Scientist: The target is a DUF4411 family protein, possibly just one domain of it: MTALVSYSIDTSSIIHARRRAYPPDIFPSLWDRIEGLIQEHTLVATEEVLHELERQDDEIYRWASRQTEMFIPIDREIQPIVSGILLQHPNLIDVRRNRSGADPFVIALAIHRGSTVVTQEVPTNHPSRPHIPDVCAAVSIPCINILQLIREQGWSI
The starting binder is a 65-residue minibinder: DSIEYRLIRLFVAVARLNHDEFASDEDFDRIERALEALKELAGDENRPLYDLVVRLFEERRRARQ

Predicted complex (target, then binder):
Amino acid sequence: MTALVSYSIDTSSIIHARRRAYPPDIFPSLWDRIEGLIQEHTLVATEEVLHELERQDDEIYRWASRQTEMFIPIDREIQPIVSGILLQHPNLIDVRRNRSGADPFVIALAIHRGSTVVTQEVPTNHPSRPHIPDVCAAVSIPCINILQLIREQGWSI
Amino acid sequence: DSIEYRLIRLFVAVARLNHDEFASDEDFDRIERALEALKELAGDENRPLYDLVVRLFEERRRARQ
């Protein structure tokens, strides 16, 4: 069976990839392949990621806005999943750090679609201060970083 | 849109409140008014999420002092 794995990516990973790890001026073919995954609906993000990009980075927001099929609305099927994450993992939105408010939505989208979360976050292994990978483990959702995504796709850069 | 979605948005707003170094009395008042408007509308099905948002809001308000 060809892997029909799809991916839900968080805000910080898009920023980190475009600004630090894989800038498009140095890695244009990688970004062509990423856009291919987006066009295939293999790589998606919650619409909340787009809202966070708008607040954090004008250039990346303009790029993201051109990916017309990338962003999934928070509909009535996804809303209860978000509520469950908030009730069971309220500290995922860390009030003492300037963390993304999109994190519960990223994970909820992955649960809804049966997909893998893509994040550059590392687990804390600390129940009082969970990161995305900690919650993904608790809800049995695979969680990988961008390098692992590249390996899963079999891409050479 | 839905009561559940409105509560989810308020949860995010409350969580961001302590991270906004310029959070004003008006910011707190807006959230408080939104929670009061939702108090009866939440119903039994949304009560746990409503109570969570209220608890977090009260913790943030108390921490301002």
């Amino acid at each position: 069976m060809t892997a029909l794995v799809s991916y839900s990516i968080d805000t910080s990973s898009i920023i980190h990839a475009r600004r630090r790890a894989y800038p498009p001026d140095i890695f244009p073919s990688l970004w062509d392949r990423i856009e291919g995954l987006i066009q295939e609906h293999t790589l998606v993000a919650t619409e909340e990621v787009l809202h966070e990009l708008e607040r954090q980075d004008d250039e990346i927001y303009r790029w993201a806005s051109r990916q017309t099929e990338m962003f999934i609305p928070i509909d009535r099927e996804i809303q209860p999943i978000v509520s469950g994450i908030l009730l069971q993992h309220p500290n995922l939105i860390d009030v003492r750090r300037n963390r993304s408010g999109a994190d519960p939505f990223v994970i909820a989208l992955a649960i809804h679609r049966g997909s893998t979360v893509v994040t550059q976050e590392v687990p804390t292994n600390h129940p009082s201060r969970p990161h995305i990978p900690d919650v993904c483990a608790a809800v049995s959702i695979p969680c990988i970083n961008i390098l692992q995504l590249i390996r899963e796709q079999g891409w050479s850069i | 849109d839905s009561i559940e979605y409105r509560l989810i948005r308020l949860f995010v707003a409350v969580a961001r409140l302590n991270h906004d170094e310029f959070a004003s009395d008006e910011d707190f008042d807006r959230i408080e008014r939104a929670l009061e408007a939702l108090k009866e509308l939440a119903g039994d099905e949304n009560r746990p999420l409503y109570d969570l948002v209220v608890r977090l809001f009260e913790e943030r308000r108390r921490a301002r002092q």
Where do the two meet?

Colleague: Mostly along helix 1 of the binder, with help from helix 3. On the target, the helices offer E48, Q79, P80, V82, S83, L86, L87, P90 and F105, and nearby loops add I74, R76, I93, V95, R96 and G101. So there is a greasy center with polar and charged residues around it. In the starting design, binder residues I8, F11 and V12 cover greasy surface from helix 1, while P48, L49 and L52 do so from helix 3. Binder S2 and E4 make hydrogen bonds, and binder R9 forms a salt bridge with the target's E48. Every structure and binding effect we discuss is computed, not measured.

Scientist: The first candidate has three edits: R9->A and A15->W on helix 1, and L49->Q on helix 3. How does it do?

Colleague: It ranks far lower, so the working design stays as it is. Before the edits, R9 pairs with the target's E48, L49 rests on the target's L86, and A15 has no steady partner. The new complex isn't predicted reliably enough to read its contacts. One likely factor is that alanine has no charge to offer E48, but the three edits can't be separated.

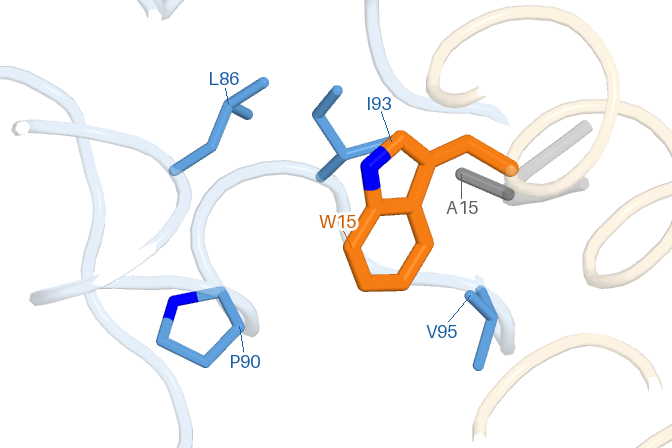
Close-up of A15->W laid onto the earlier design's pose, with the old side chain gray, the new one orange and target residues L86, P90, I93 and V95 blue. Each close-up shows one of several predicted models, with close polar atoms joined by dashes; the text counts only contacts that most of the models share.

Scientist: Next, E4->T near the start of helix 1, with R60->E on helix 3.

Colleague: Predicted affinity falls, and neither edit is kept. E4 touches the target's Q79 and S83 and hydrogen-bonds to S83; T4 keeps only the Q79 contact. Threonine is shorter, which may be why it misses S83. R60 lies against the target's V95, and E60 has no steady contact there, although binder N18 now reaches V95.

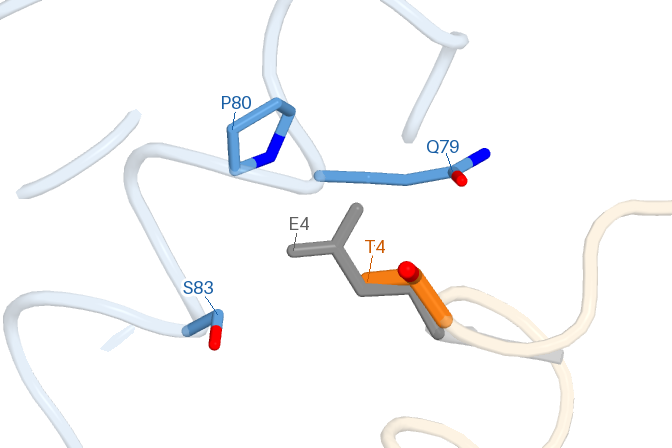
Close-up of E4->T with target residues Q79, P80 and S83.

Scientist: What about E4->D together with its neighbor, Y5->R?

Colleague: This pair is predicted to be harmful, so the working design is unchanged. D4 loses both the contacts and the hydrogen bond that E4 makes. Y5 rests on the target's I74 and Q79; R5 keeps Q79 but swaps I74 for R76. Two positive charges side by side probably repel. Elsewhere, binder R9 loses its salt bridge with E48, while binder I8 gains S83 and binder R16 moves from R55 to a hydrogen bond with H51.

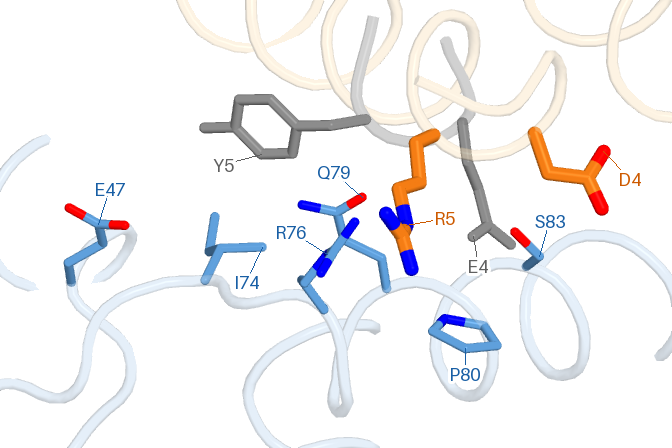
Close-up of Y5->R and E4->D with target residues E47, I74, R76, Q79, P80 and S83.

Scientist: Now S2->A in the leading loop, A15->V on helix 1 and P48->R on helix 3.

Colleague: This set is predicted to be neutral, and the working design stays. A2 gives up S2's hydrogen bond to the target's Q79. V15 finds the target's G101, where A15 had nothing steady. R48 keeps P48's contact with L87 and adds a hydrogen bond from its side chain to L87's backbone. Binder R9 loses E48 and binder L49 loses L86, yet binder D20 gains a salt bridge with R55. The gains and losses may roughly cancel.

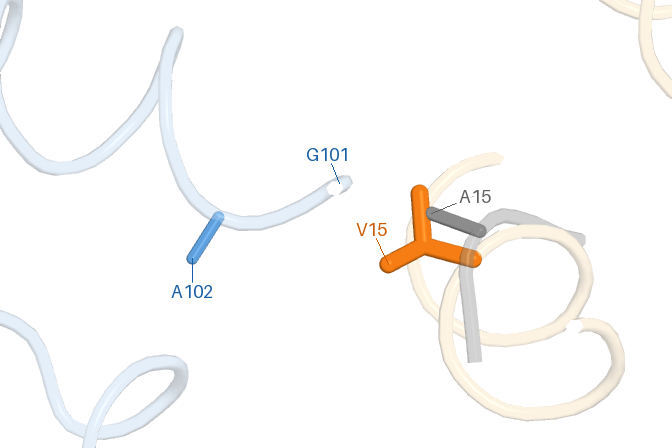
Close-up of A15->V, the old binder laid onto the new pose, with target residues G101 and A102.

Scientist: Y5->R comes back, this time with R16->D on helix 1 and R60->I on helix 3.

Colleague: Predicted affinity falls by a large margin, and all three edits are dropped. In the working design, Y5 covers I74 and Q79, R16 lies against R55 despite the matching charge, and R60 touches V95. No dependable pose comes out for the new version, so its contacts stay unknown. Y5->R may again bring positive charge close to the target's R76, but the blame can't be assigned.

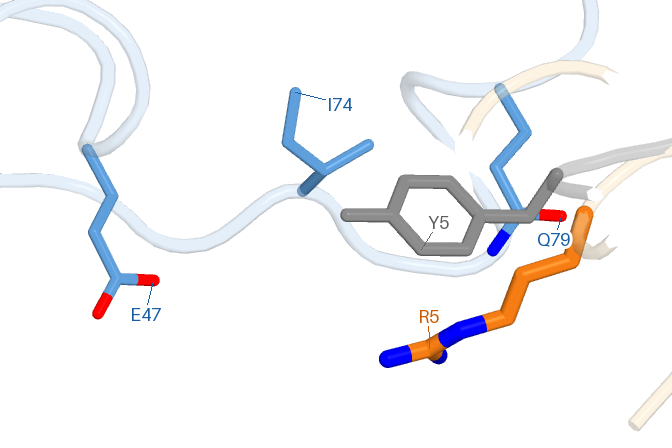
Close-up of Y5->R with target residues E47, I74 and Q79.

Scientist: Then two neighbors on helix 1, A15->Q and R16->E.

Colleague: This candidate ranks higher, and both edits carry forward into the working design. Q15 gains contact with the target's I93 and a hydrogen bond from its side chain to I93's backbone, where A15 had no steady partner. R16 sat beside the target's R55, and E16 instead makes a light contact with V95. Removing that like-charge pair may help, though the edits arrive together and neither earns sole credit. The improvement comes even though binder L49 loses its contact with L86.

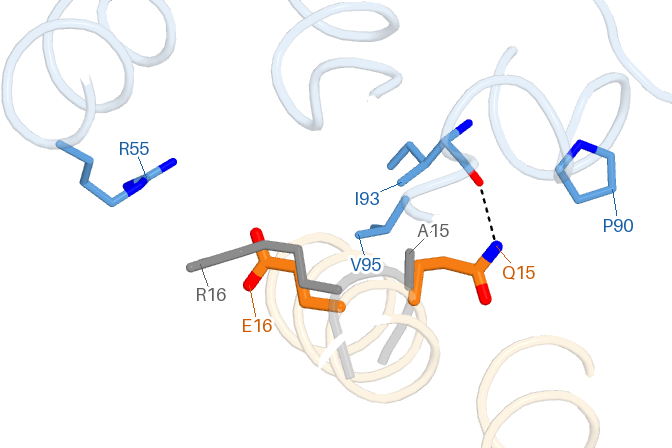
Close-up of A15->Q and R16->E with target residues R55, P90, I93 and V95.

Scientist: From there, R9->K, Q15->V and L49->I.

Colleague: The trio is predicted to be deleterious, so Q15 stays, along with R9 and L49. K9 keeps the salt bridge with the target's E48. V15 moves to G101 and loses the hydrogen bond to I93's backbone, which a valine side chain cannot make; that may be part of the cost. I49 reaches L86, where L49 only brushes S83 and L87. The whole pose shifts too: binder F11 trades P90 for P104 and F105, and binder I8 loses L86.

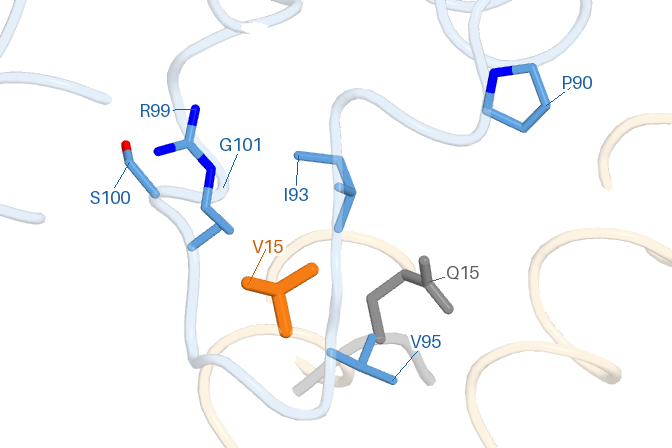
Close-up of Q15->V with target residues P90, I93, V95, R99, S100 and G101.

Scientist: Suppose R9->K is paired with E16->R, which restores the original residue, and P48->A on helix 3.

Colleague: It ranks lower, and the working design holds. K9 still pairs with the target's E48, and A48 still touches L87 as P48 does. R16 forms a salt bridge with the target's E52 but again has R55 nearby, so repulsion may offset the gain. Binder E4 also loses P80, while binder H19 picks up N98. The contacts alone don't fully explain the drop.

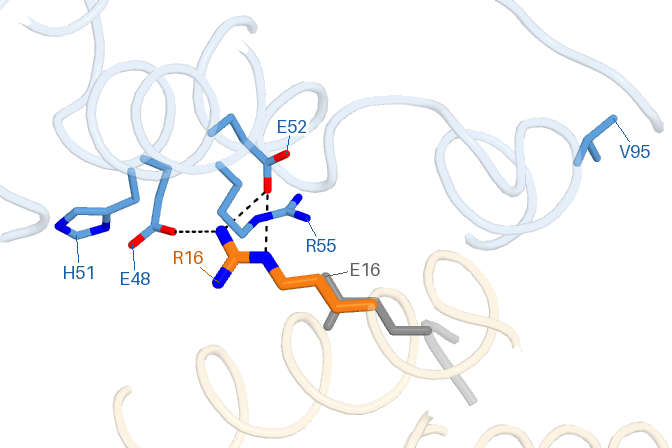
Close-up of E16->R with target residues E48, H51, E52, R55 and V95.

Scientist: And E4->N with F11->A, both on helix 1?

Colleague: Predicted affinity drops steeply, and both edits are rejected. N4 keeps the hydrogen bond to the target's S83 but loses E4's contacts with Q79 and P80. F11 covers L86, P90 and I93, whereas A11 only grazes L86 and I93. Alanine is probably too small to fill that greasy patch. The pose shifts as well, so the loss can't be pinned on one edit.

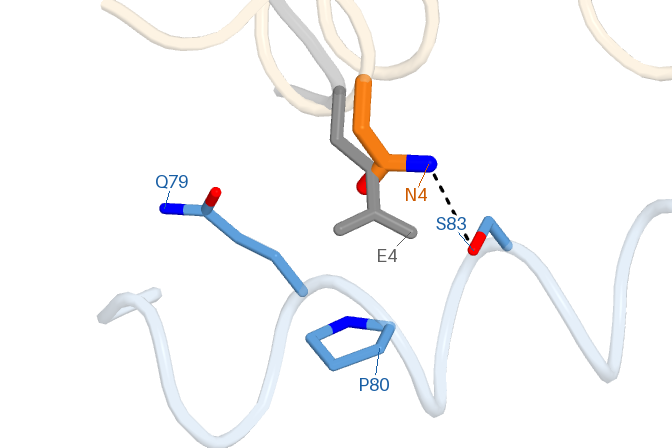
Close-up of E4->N with target residues Q79, P80 and S83.

Scientist: Next, Y5->I and N18->Q on helix 1, plus L49->K on helix 3.

Colleague: The combination is predicted to be strongly harmful, and nothing is carried over. Y5 rests on the target's I74 and Q79, L49 lightly meets S83 and L87, and N18 has no steady partner. The new pose is too uncertain to show what replaces them. Isoleucine could still suit I74, but it lacks tyrosine's ring and hydroxyl, which may matter beside Q79.

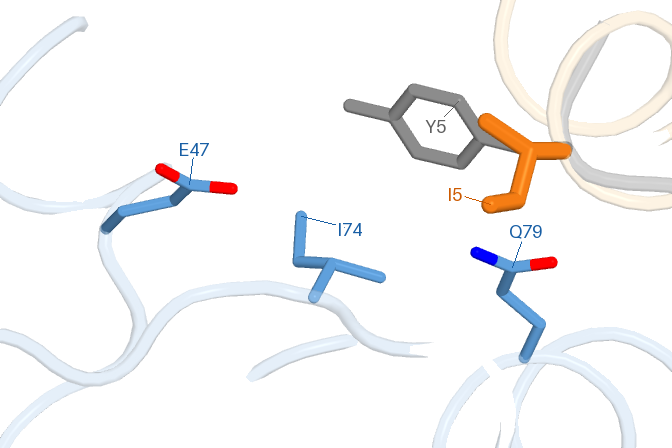
Close-up of Y5->I laid onto the earlier design's pose, with target residues E47, I74 and Q79.

Scientist: How about R9->K, F11->L and L49->Y?

Colleague: It ranks far lower, leaving the working design intact. F11 spans the target's L86, P90 and I93, and R9 pairs with E48. The prediction for the new complex is too shaky to read either site. Leucine is greasy but lacks an aromatic ring, so F11->L is a plausible contributor, not a proven one.

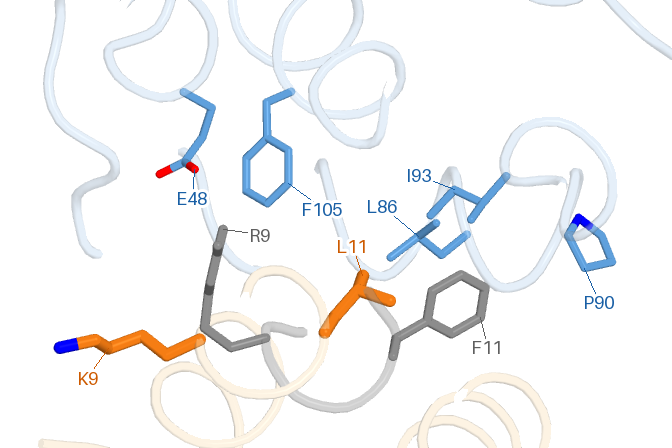
Close-up of F11->L and R9->K with target residues E48, L86, P90, I93 and F105.

Scientist: A small trim on helix 1, I8->V, comes with P48->A on helix 3.

Colleague: Small as it looks, the pair is predicted to be very damaging, and the working design keeps I8 and P48. I8 touches the target's Q79, V82, L86 and F105, and P48 touches L87. The new pose can't be trusted, so the replacement contacts are unknown. Valine is slightly smaller and may leave a gap, but that remains a guess while P48->A is present.

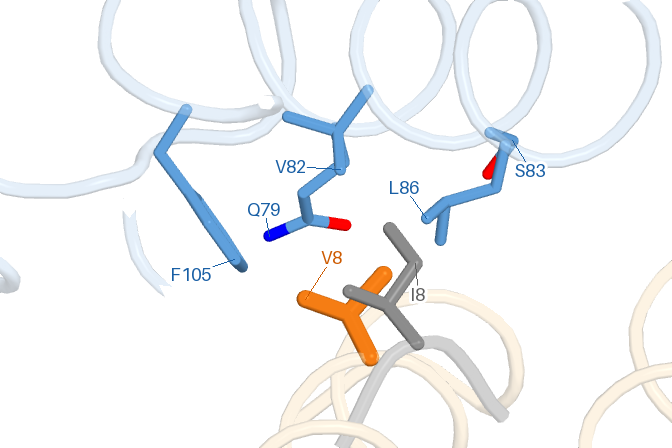
Close-up of I8->V with target residues Q79, V82, S83, L86 and F105.

Scientist: Three more on helix 1: V12->L, N18->R and H19->G.

Colleague: These are predicted to be beneficial together, and all three join the working design. L12 keeps V12's contact with the target's F105 and adds I93, consistent with a larger greasy side chain covering more greasy surface. R18 lands near the target's R96, a like charge that offers no obvious benefit. G19 lightly touches V95 and R96, where H19 lightly touches only R96. L12 has the clearest new contact, but no candidate tests it alone.

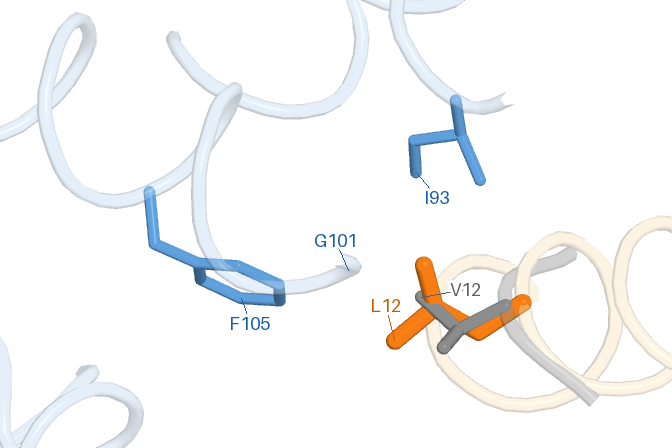
Close-up of V12->L with target residues I93, G101 and F105.

Scientist: With those in place, try S2->A, Y5->E and E16->Q.

Colleague: Predicted affinity falls, so none of them is adopted. A2 loses the hydrogen bond to the target's Q79. E5 keeps Q79 but loses I74, and a charged side chain is a poor match for that greasy residue. Q16 moves from V95 to R55. The pose also shifts: binder R9 loses its salt bridge with E48, binder I8 loses L86, and binder F11 swaps P90 for G101 and F105.

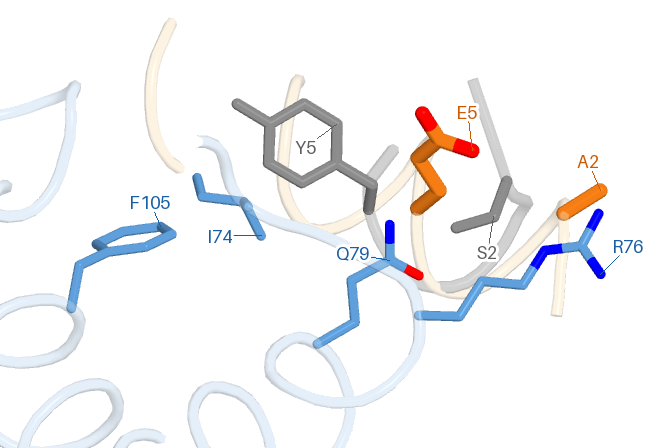
Close-up of Y5->E and S2->A with target residues I74, R76, Q79 and F105.

Scientist: What happens with F11->N, E16->A and R18->E?

Colleague: The set ranks far lower, and the working design is untouched. N11 holds on to the target's L86 but loses P90 and I93, and a polar side chain probably suits that greasy patch badly. A16 has no steady contact. E18 only grazes R96, so placing an opposite charge there does not rescue the candidate. Binder L12 also loses I93.

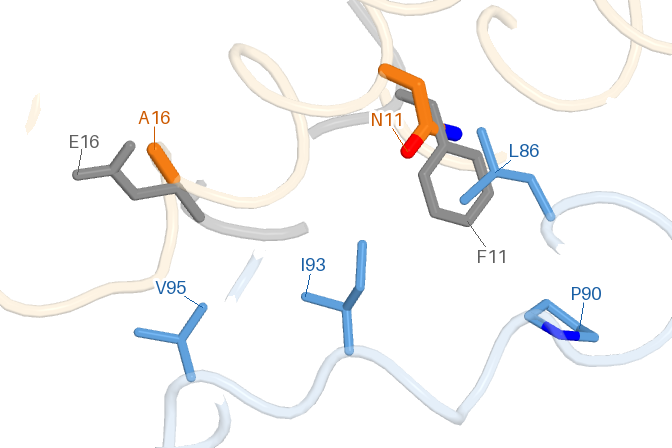
Close-up of F11->N and E16->A with target residues L86, P90, I93 and V95.

Scientist: And S2->D, E4->L and P48->A?

Colleague: This one is predicted to be harmful, and its edits are set aside. D2 only grazes the target's Q79, where S2 makes a hydrogen bond. L4 keeps E4's contacts with Q79 and P80 but loses the hydrogen bond to S83, which a leucine side chain cannot form. That may be part of the cost. A48 still touches L87.

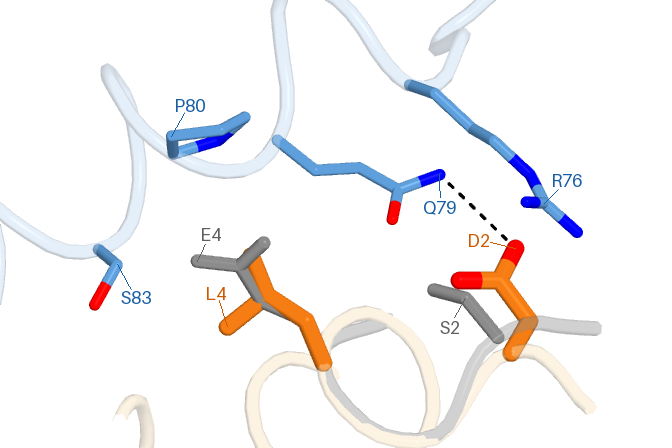
Close-up of E4->L and S2->D with target residues R76, Q79, P80 and S83.

Scientist: So which design comes out on top?

Colleague: The working design is the overall best. It is the start plus V12->L, A15->Q, R16->E, N18->R and H19->G, and it is predicted to be far better than the start: DSIEYRLIRLFLAVQELRGDEFASDEDFDRIERALEALKELAGDENRPLYDLVVRLFEERRRARQ

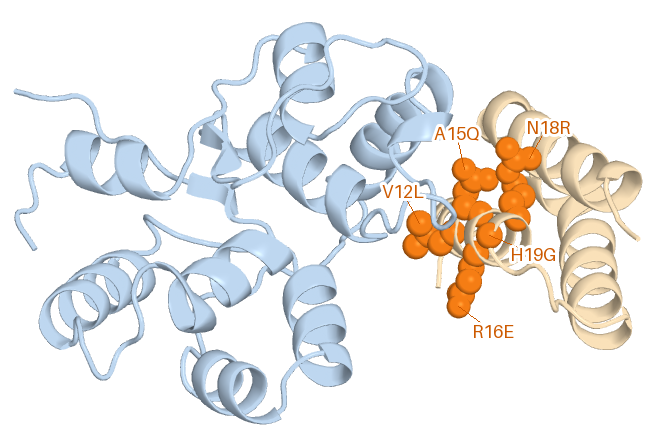
The whole final complex, with the target pale blue, the binder pale orange and the side chains that differ from the start shown as orange spheres.

Scientist: What does this target want from a binder?

Colleague: The predictions favor a helix with a greasy face and well-placed polar partners. At position 11, keep a large aromatic: F11 covers the target's L86, P90 and I93, and every candidate replacing it with A, L or N falls sharply. I8 and L12 extend that greasy face toward V82 and F105. At position 5, tyrosine suits I74 and Q79, while candidates with R, I or E all rank lower.

Scientist: And the polar positions?

Colleague: E4 is favored for reaching Q79, P80 and S83 together; T, D, N and L each appear only in lower-ranking candidates. R9 pairs with E48. Lysine can keep that pairing, but no candidate carrying it ranks higher. Q15 is favored for its hydrogen bonds to the backbone of P90 and I93.

Scientist: What should a designer avoid?

Colleague: Avoid small or polar residues at position 11, and be wary of positive charge at 5 or 16, near the target's R76 and R55. R18 sits near R96 in the best design, so that caution is not absolute. Helix 3 is less clear. P48 and L52 touch L87, and P48->R is part of a neutral candidate, while P48->A appears only in losing ones even where the contact survives. Since every candidate combines edits, these are preferences to test one at a time, not settled rules.